# Antibody Fv design against a bacterial DUF1499 domain-containing protein

Target (residues unprefixed): MYIGNSKVPDHLGVVDGRLAPLPDSPNAVSSQTDNPEKRVEPLPILGDKVNSMEKIKQAILAYGGSTIVNEREEYIHVVFSTPRMKYKDDVEFYIDEANQVIHIRSASRVGHSDLGLNRKRYEELKGLYMQ

Starting Fv (heavy chain H: and light chain L:, each numbered sequentially): VH: DVQLQESGPSLVKPSQTLSLTCSVTGDSISKLALSWIRKFPGNRLEYMGYVLSHGYTRYNPSLKSRISITRDTSKNQYYLDLNSVTTEDTATYYCANLKGTYWGQGTLVTVSA VL: DIVLTQSPATLSVTPGNSVSLSCRASQSIDIFLHWYQQKSHESPRLLIKYASTLESGIPSRFSGSGSGTDFTLSINSVETEDFGMYFCQQMFGPLRTFGGGTKLEIK

Backbone model:
Amino acid sequence: MYIGNSKVPDHLGVVDGRLAPLPDSPNAVSSQTDNPEKRVEPLPILGDKVNSMEKIKQAILAYGGSTIVNEREEYIHVVFSTPRMKYKDDVEFYIDEANQVIHIRSASRVGHSDLGLNRKRYEELKGLYMQ
Amino acid sequence: DVQLQESGPSLVKPSQTLSLTCSVTGDSISKLALSWIRKFPGNRLEYMGYVLSHGYTRYNPSLKSRISITRDTSKNQYYLDLNSVTTEDTATYYCANLKGTYWGQGTLVTVSA
Amino acid sequence: DIVLTQSPATLSVTPGNSVSLSCRASQSIDIFLHWYQQKSHESPRLLIKYASTLESGIPSRFSGSGSGTDFTLSINSVETEDFGMYFCQQMFGPLRTFGGGTKLEIK
Repeated sequence: MYIGNSKVPDHLGVVDGRLAPLPDSPNAVSSQTDNPEKRVEPLPILGDKVNSMEKIKQAILAYGGSTIVNEREEYIHVVFSTPRMKYKDDVEFYIDEANQVIHIRSASRVGHSDLGLNRKRYEELKGLYMQ
Repeated sequence: DVQLQESGPSLVKPSQTLSLTCSVTGDSISKLALSWIRKFPGNRLEYMGYVLSHGYTRYNPSLKSRISITRDTSKNQYYLDLNSVTTEDTATYYCANLKGTYWGQGTLVTVSA
Repeated sequence: DIVLTQSPATLSVTPGNSVSLSCRASQSIDIFLHWYQQKSHESPRLLIKYASTLESGIPSRFSGSGSGTDFTLSINSVETEDFGMYFCQQMFGPLRTFGGGTKLEIK
């Protein structure tokens, strides 16, 4: 359990315009899942891809408790530490210019419930991004 | 390179509003996020709040009813207003980017009758 | 409230010797701690980010270590320009807080 929590998942990223499927964890969220209980709305692009990425990074920095693991022109992978310290949550943003949205995936590395933290954090990040 | 500079009055009377400006050169504030921080006599630092590049603000709860951080993108300036000041608000006030990599030189504001 | 306690309050050192400054958090903050230096009449200068990452342009004699609640800033072979105040700052939560500082002074 603890070893899995510290290990970066190797299945993350974008394949054919899609972020990875969600784990069975009850609190994971994605804008690309078919499961309505785990679905969240994607973010709008603000201005262009470059401006949107900068605003995503600014929101991440303002939220606190995170490090950026991988960053590309249209993709960013961020790791958040939870209040309990033992758990890491992987958050990914993918800018889909063709559809003019930014997709999100947020999931804990360990499959235990975090009382909806992935959803709560996304809602706050959305507020930091859009407002 | 980005440069930040605070300006405003060095003396404010109790119960008045402390108003400071942070002027930015080297980049547009439409792309920046900015913090206000103050240092009290005795070297204690307090994080006051921030404003993000699109106008979102967050304030230290201890100041929330008194603080306002605003900006004017056409002048490339940020503003700090602190209402109803007391002598305990005497401090050196800094603006800094959210990452903490650029800081203004600071401006001492004394609150005294 | 995340309280950062720095010790010692004052540290006297002869140039050329090495020192370590301590910062302790009231709760675990993982690696989300920065170190700043502030010399007299200057603004703070970021030295170390995320507990151990040296900021660009900072001399390699500075290093940071620790995670969770206990953090250390180390200065190998102190130089005369290193004297001044050192502050830790946490960025684990949205409300950033600072430690009380350590004054590094000439012995």

Every structure and binding outcome here was computed, and none was measured.

## L:F32Y

L:F32Y was predicted to weaken binding sharply. In CDR-L1, the phenylalanine had rested against G65, S66 and T67, where a target loop enters a strand. Tyrosine adds only a hydroxyl, but the variant could not be placed reliably, leaving the cause unclear. The starting design remained the current lead.

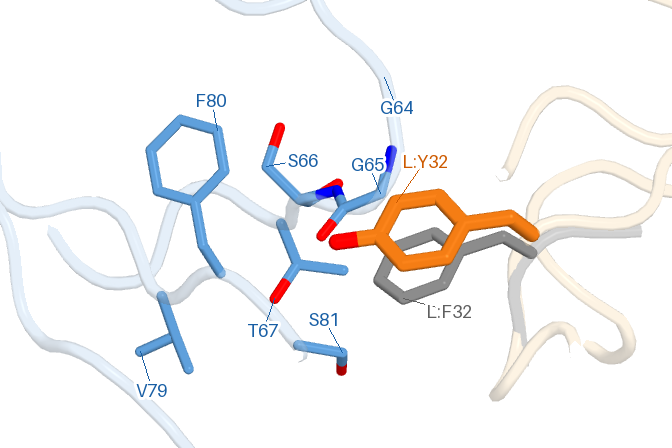
L:F32Y near G65, S66 and T67, overlaid on the earlier pose, with the old side chain gray, the new one orange and target residues blue. These views use one predicted model apiece and draw its polar contacts as dashes; a bond that most other predictions lack is treated as absent in the text.

## L:M91E

With L:M91E, predicted affinity rose. This CDR-L3 position made the same backbone hydrogen bond to G65 with either side chain, while neighboring L:F92 lost its own. These contacts did not explain the gain. The variant became the current lead.

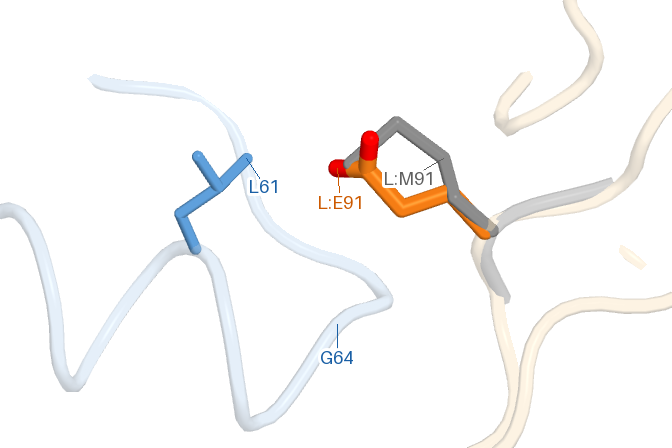
L:M91E beside L61 and G64.

## H:H54N + L:F32Y

H:H54N + L:F32Y was predicted to strengthen binding, and both changes were kept. In CDR-H2, histidine had hydrogen-bonded to the backbone of L128 and Q131. Asparagine bonded to that of L128 and Y129 instead, still touching Q131. Its compact amide may suit the exposed backbone at this helix end.

L:Y32 lay against G65 and S66 and added hydrogen bonds to T67 and the G65 backbone, while L:F92 gained contact with G65. Tyrosine was therefore tolerated in this background.

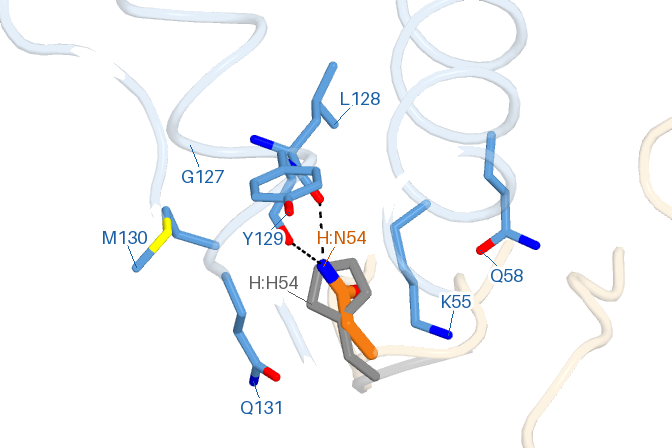
H:H54N beside L128, Y129 and Q131.

## H:K99L + L:E91N

Predicted affinity fell with H:K99L + L:E91N, so neither was retained. Leucine in CDR-H3 touched L61 as lysine had. L:N91 kept the G65 bond and added one to the L61 backbone, but H:L52 lost contact with L128, and H:L98 with A62. The lost nonpolar packing may have outweighed the new bond.

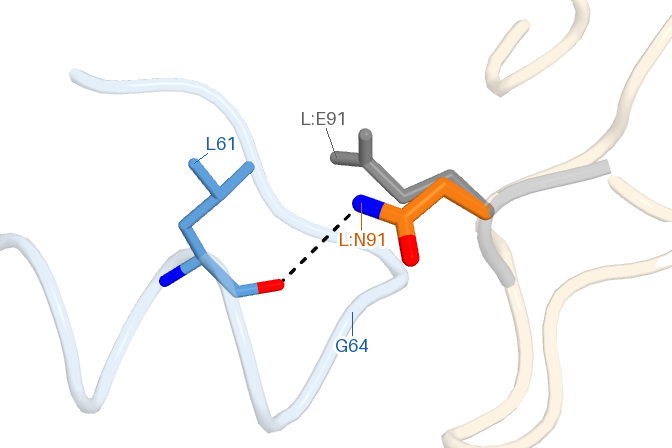
L:E91N beside L61 and G64.

## L:S28M + L:E91N

L:S28M + L:E91N brought a steep fall in predicted affinity and was discarded. The CDR-L1 serine had only grazed P83 and K86, while L:E91 had bonded to G65 through its backbone. No dependable complex emerged. Both variants containing L:N91 had fared poorly, but neither tested it alone.

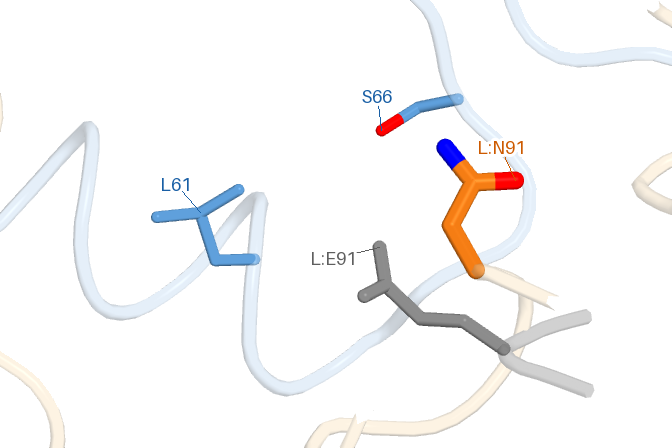
L:E91N near L61 and S66.

## L:D30E

L:D30E was predicted to weaken binding greatly and was dropped. The CDR-L1 aspartate had combined a salt bridge to K88 with a hydrogen bond to S81. Glutamate preserved the salt bridge and still touched S81, but lost the hydrogen bond. Its extra methylene probably put the carboxylate out of position to serve both strand residues.

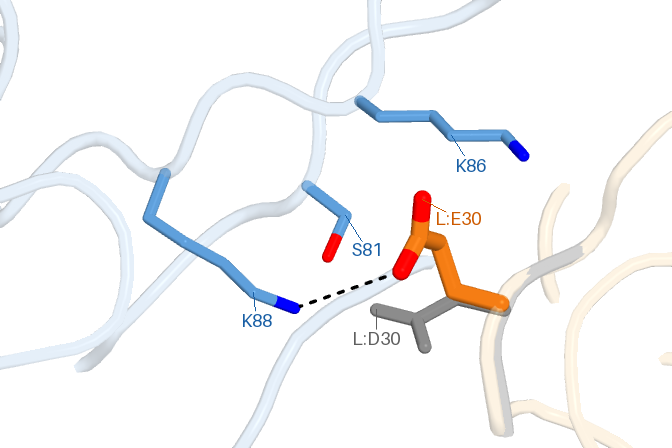
L:D30E with S81, K86 and K88.

## H:A33S + H:S53I

Under H:A33S + H:S53I, predicted affinity dropped substantially, and the current lead stood. In CDR-H1, serine replaced alanine's packing against Q58 with a hydrogen bond. In CDR-H2, isoleucine merely leaned on K55 and Q58, where H:S53 had hydrogen-bonded to both. L:F92 traded its packing against G65 for a backbone bond. Setting a nonpolar branch against two polar helix residues was the likelier cost, though it was not isolated.

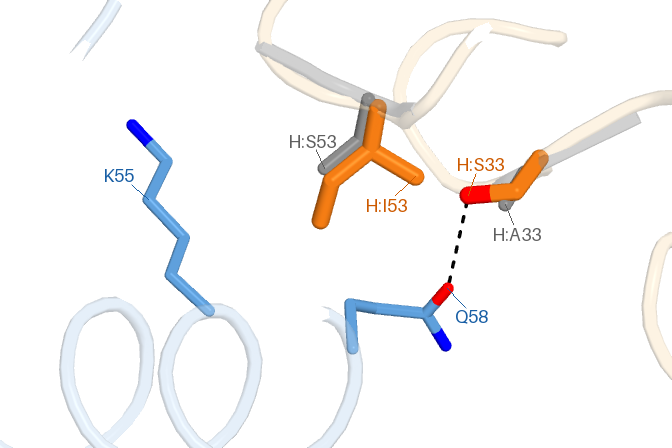
H:S53I + H:A33S beside K55 and Q58.

## L:D30Y + L:R96E

L:D30Y + L:R96E was predicted to weaken binding severely and was rejected. The model gave no trustworthy arrangement. Tyrosine removed the charge that had paired with K88. In CDR-L3, glutamate could not donate the hydrogen bond that arginine had made to the L61 backbone. Either loss could have mattered.

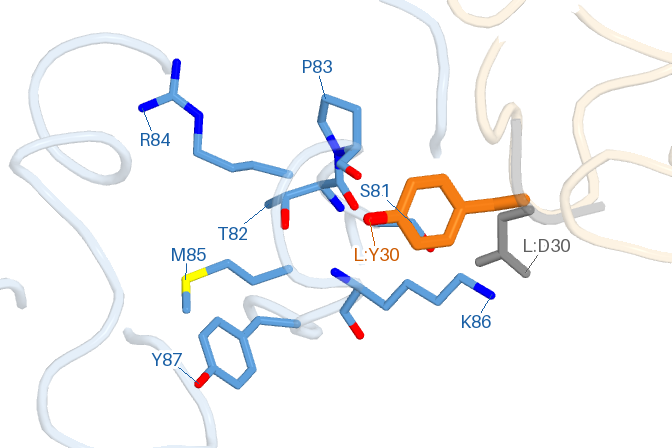
L:D30Y near S81, T82 and P83, overlaid on the earlier pose.

## L:Y32F

Reverting with L:Y32F left predicted affinity essentially unchanged, and tyrosine stayed. Phenylalanine covered G65, S66 and T67 without the hydrogen bonds, so the hydroxyl appeared dispensable here. This suggested that H:H54N had supplied most of the earlier paired gain.

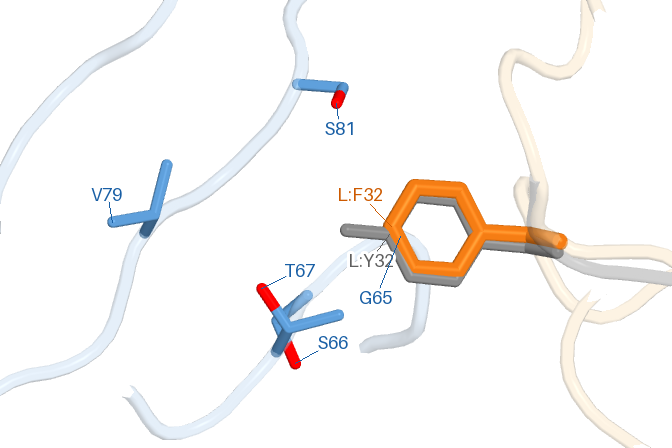
L:Y32F against G65, S66 and T67.

## H:I29V + L:G93T

Predicted affinity rose with H:I29V + L:G93T, which became the current lead. Neither residue at H:29 in CDR-H1 touched the target consistently, and L:T93 in CDR-L3 only brushed Y63, as glycine had.

The new contacts lay elsewhere: the H:S30 backbone bonded to K55, H:Y50 bonded to the A62 backbone, and L:P94 settled against Y63. A smaller valine and a less flexible threonine may have adjusted their loops, but their contributions could not be separated.

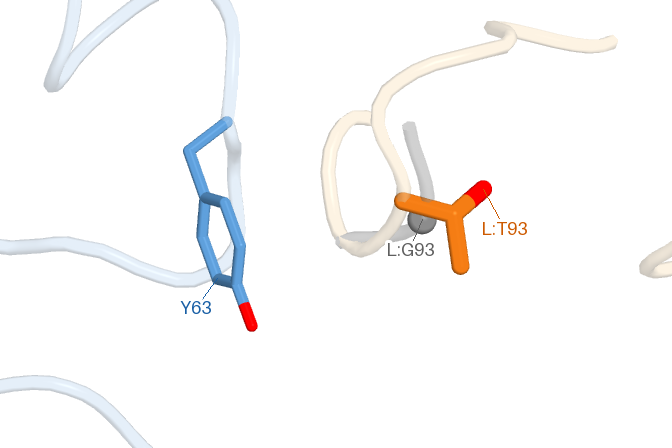
L:G93T beside Y63.

## L:Y32F + L:E91Q

L:Y32F + L:E91Q was predicted to weaken binding and was not adopted. The pose shifted. L:F32 lost the T67 bond and extended toward L61 and G64, while L:Q91 bonded to the backbone of L61 and A62 instead of G65.

The heavy chain gained contacts with E124 and Q131, but those of H:S30, H:K31 and H:A33 with K55 and Q58 disappeared. Because L:Y32F alone had been neutral in an earlier background, glutamine was the stronger suspect.

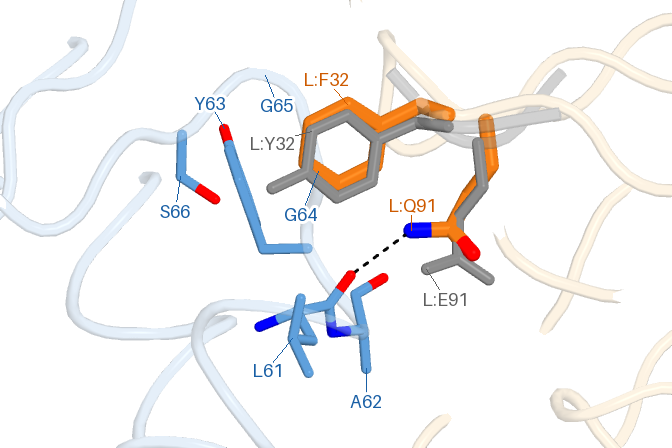
L:Y32F + L:E91Q near L61, A62 and G65, with the old binder overlaid on the new pose.

## L:S28Q + L:Y50F

L:S28Q + L:Y50F made little difference to predicted affinity, and the current lead was kept. The longer glutamine reached the T82 backbone with a hydrogen bond and touched P83 and M85. In CDR-L2, phenylalanine retained only a faint contact with S66, where tyrosine had also skimmed L61. L:F92 lost its packing against G65, which may have offset the gains at the rim.

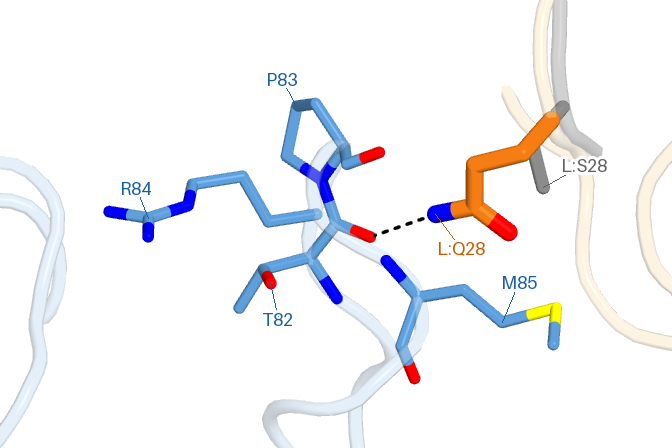
L:S28Q with T82, P83 and M85.

## H:Y56Q + L:F92N

With H:Y56Q + L:F92N, predicted affinity plunged, and both were discarded. H:Y56 in CDR-H2 had covered L128 and Q131, while L:F92 had spanned G65, S81, T82 and P83. The variant's placement was uncertain, but the smaller polar amides probably could not replace these broad aromatic surfaces.

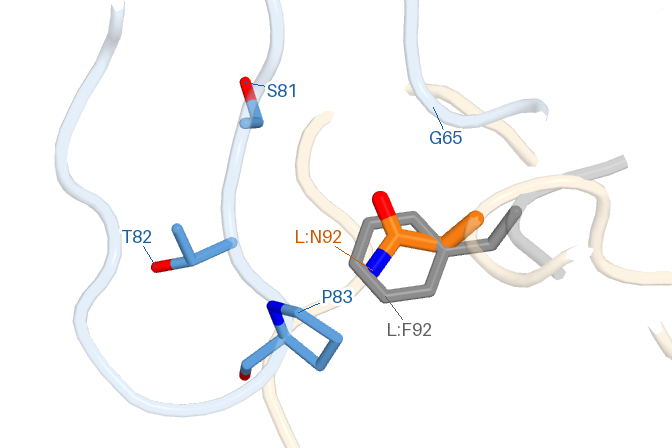
L:F92N near G65, S81, T82 and P83.

## L:Y32L + L:R96Q

L:Y32L + L:R96Q was predicted to weaken binding markedly and was set aside. No reliable complex was obtained. Leucine lacked the flat ring that had lain over G65 and S66, and the hydroxyl that had bonded to T67. Glutamine, shorter and uncharged, may have failed to replace arginine's bonds to the L61 and A62 backbone.

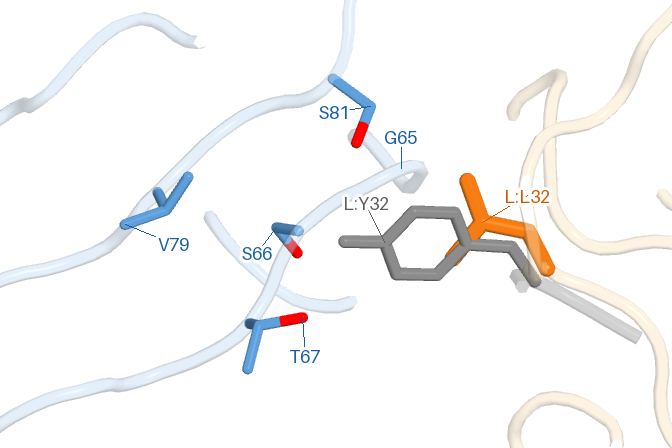
L:Y32L near G65, S66 and T67, overlaid on the earlier pose.

## H:L52S + L:F92T

Predicted affinity fell steeply with H:L52S + L:F92T, leaving the current lead in place. H:L52 in CDR-H2 had nestled among Q58, A62 and L128, and L:F92 had covered G65 and S81 through P83. The model could not settle on a complex, plausibly because the small hydroxyl-bearing replacements left these surfaces uncovered.

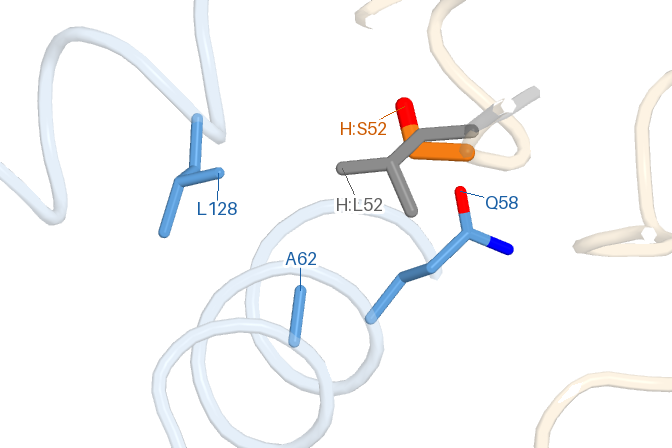
H:L52S near Q58, A62 and L128, overlaid on the earlier pose.

## Final design

The best design carried H:I29V + H:H54N + L:F32Y + L:M91E + L:G93T. Its predicted affinity was far above that of the start, and its interface was modelled with confidence.

Final Fv: VH: DVQLQESGPSLVKPSQTLSLTCSVTGDSVSKLALSWIRKFPGNRLEYMGYVLSNGYTRYNPSLKSRISITRDTSKNQYYLDLNSVTTEDTATYYCANLKGTYWGQGTLVTVSA VL: DIVLTQSPATLSVTPGNSVSLSCRASQSIDIYLHWYQQKSHESPRLLIKYASTLESGIPSRFSGSGSGTDFTLSINSVETEDFGMYFCQQEFTPLRTFGGGTKLEIK

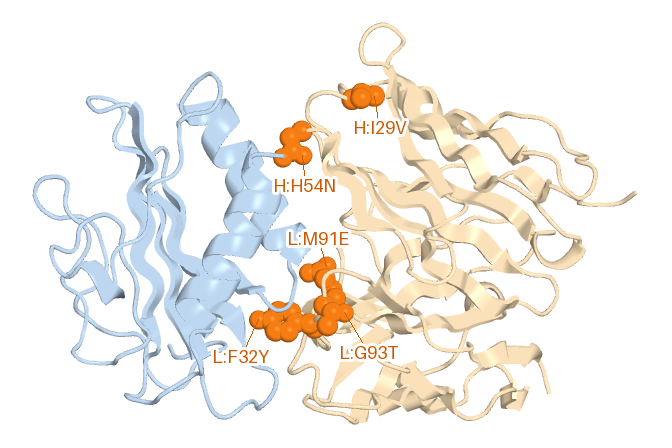
The final complex, with the target pale blue, the binder pale orange and side chains differing from the start as orange spheres.

## What the target wants from a binder

Along the helix from K55 to Y63, the predictions favored a small hydrogen-bonding serine at H:53, nonpolar packing from H:L52 and H:L98, and arginine at L:96 to reach the backbone. Around L128 to Q131, they favored asparagine at H:54 beside an aromatic H:56.

Across G65 to T67 and S81 to P83, they favored rings at L:32 and L:92, with the value of the L:32 hydroxyl depending on background. S81 and K88 were best served by a short aspartate at L:30. Glutamate was preferred at L:91 for reasons the contacts left open, and H:V29 with L:T93 helped as a pair, apparently indirectly.

The predictions argued against lengthening L:D30. Less certainly, since these changes came in pairs, they disfavored a nonpolar H:53, amides at L:91, replacing L:R96, and swapping the large packing residues for small polar ones.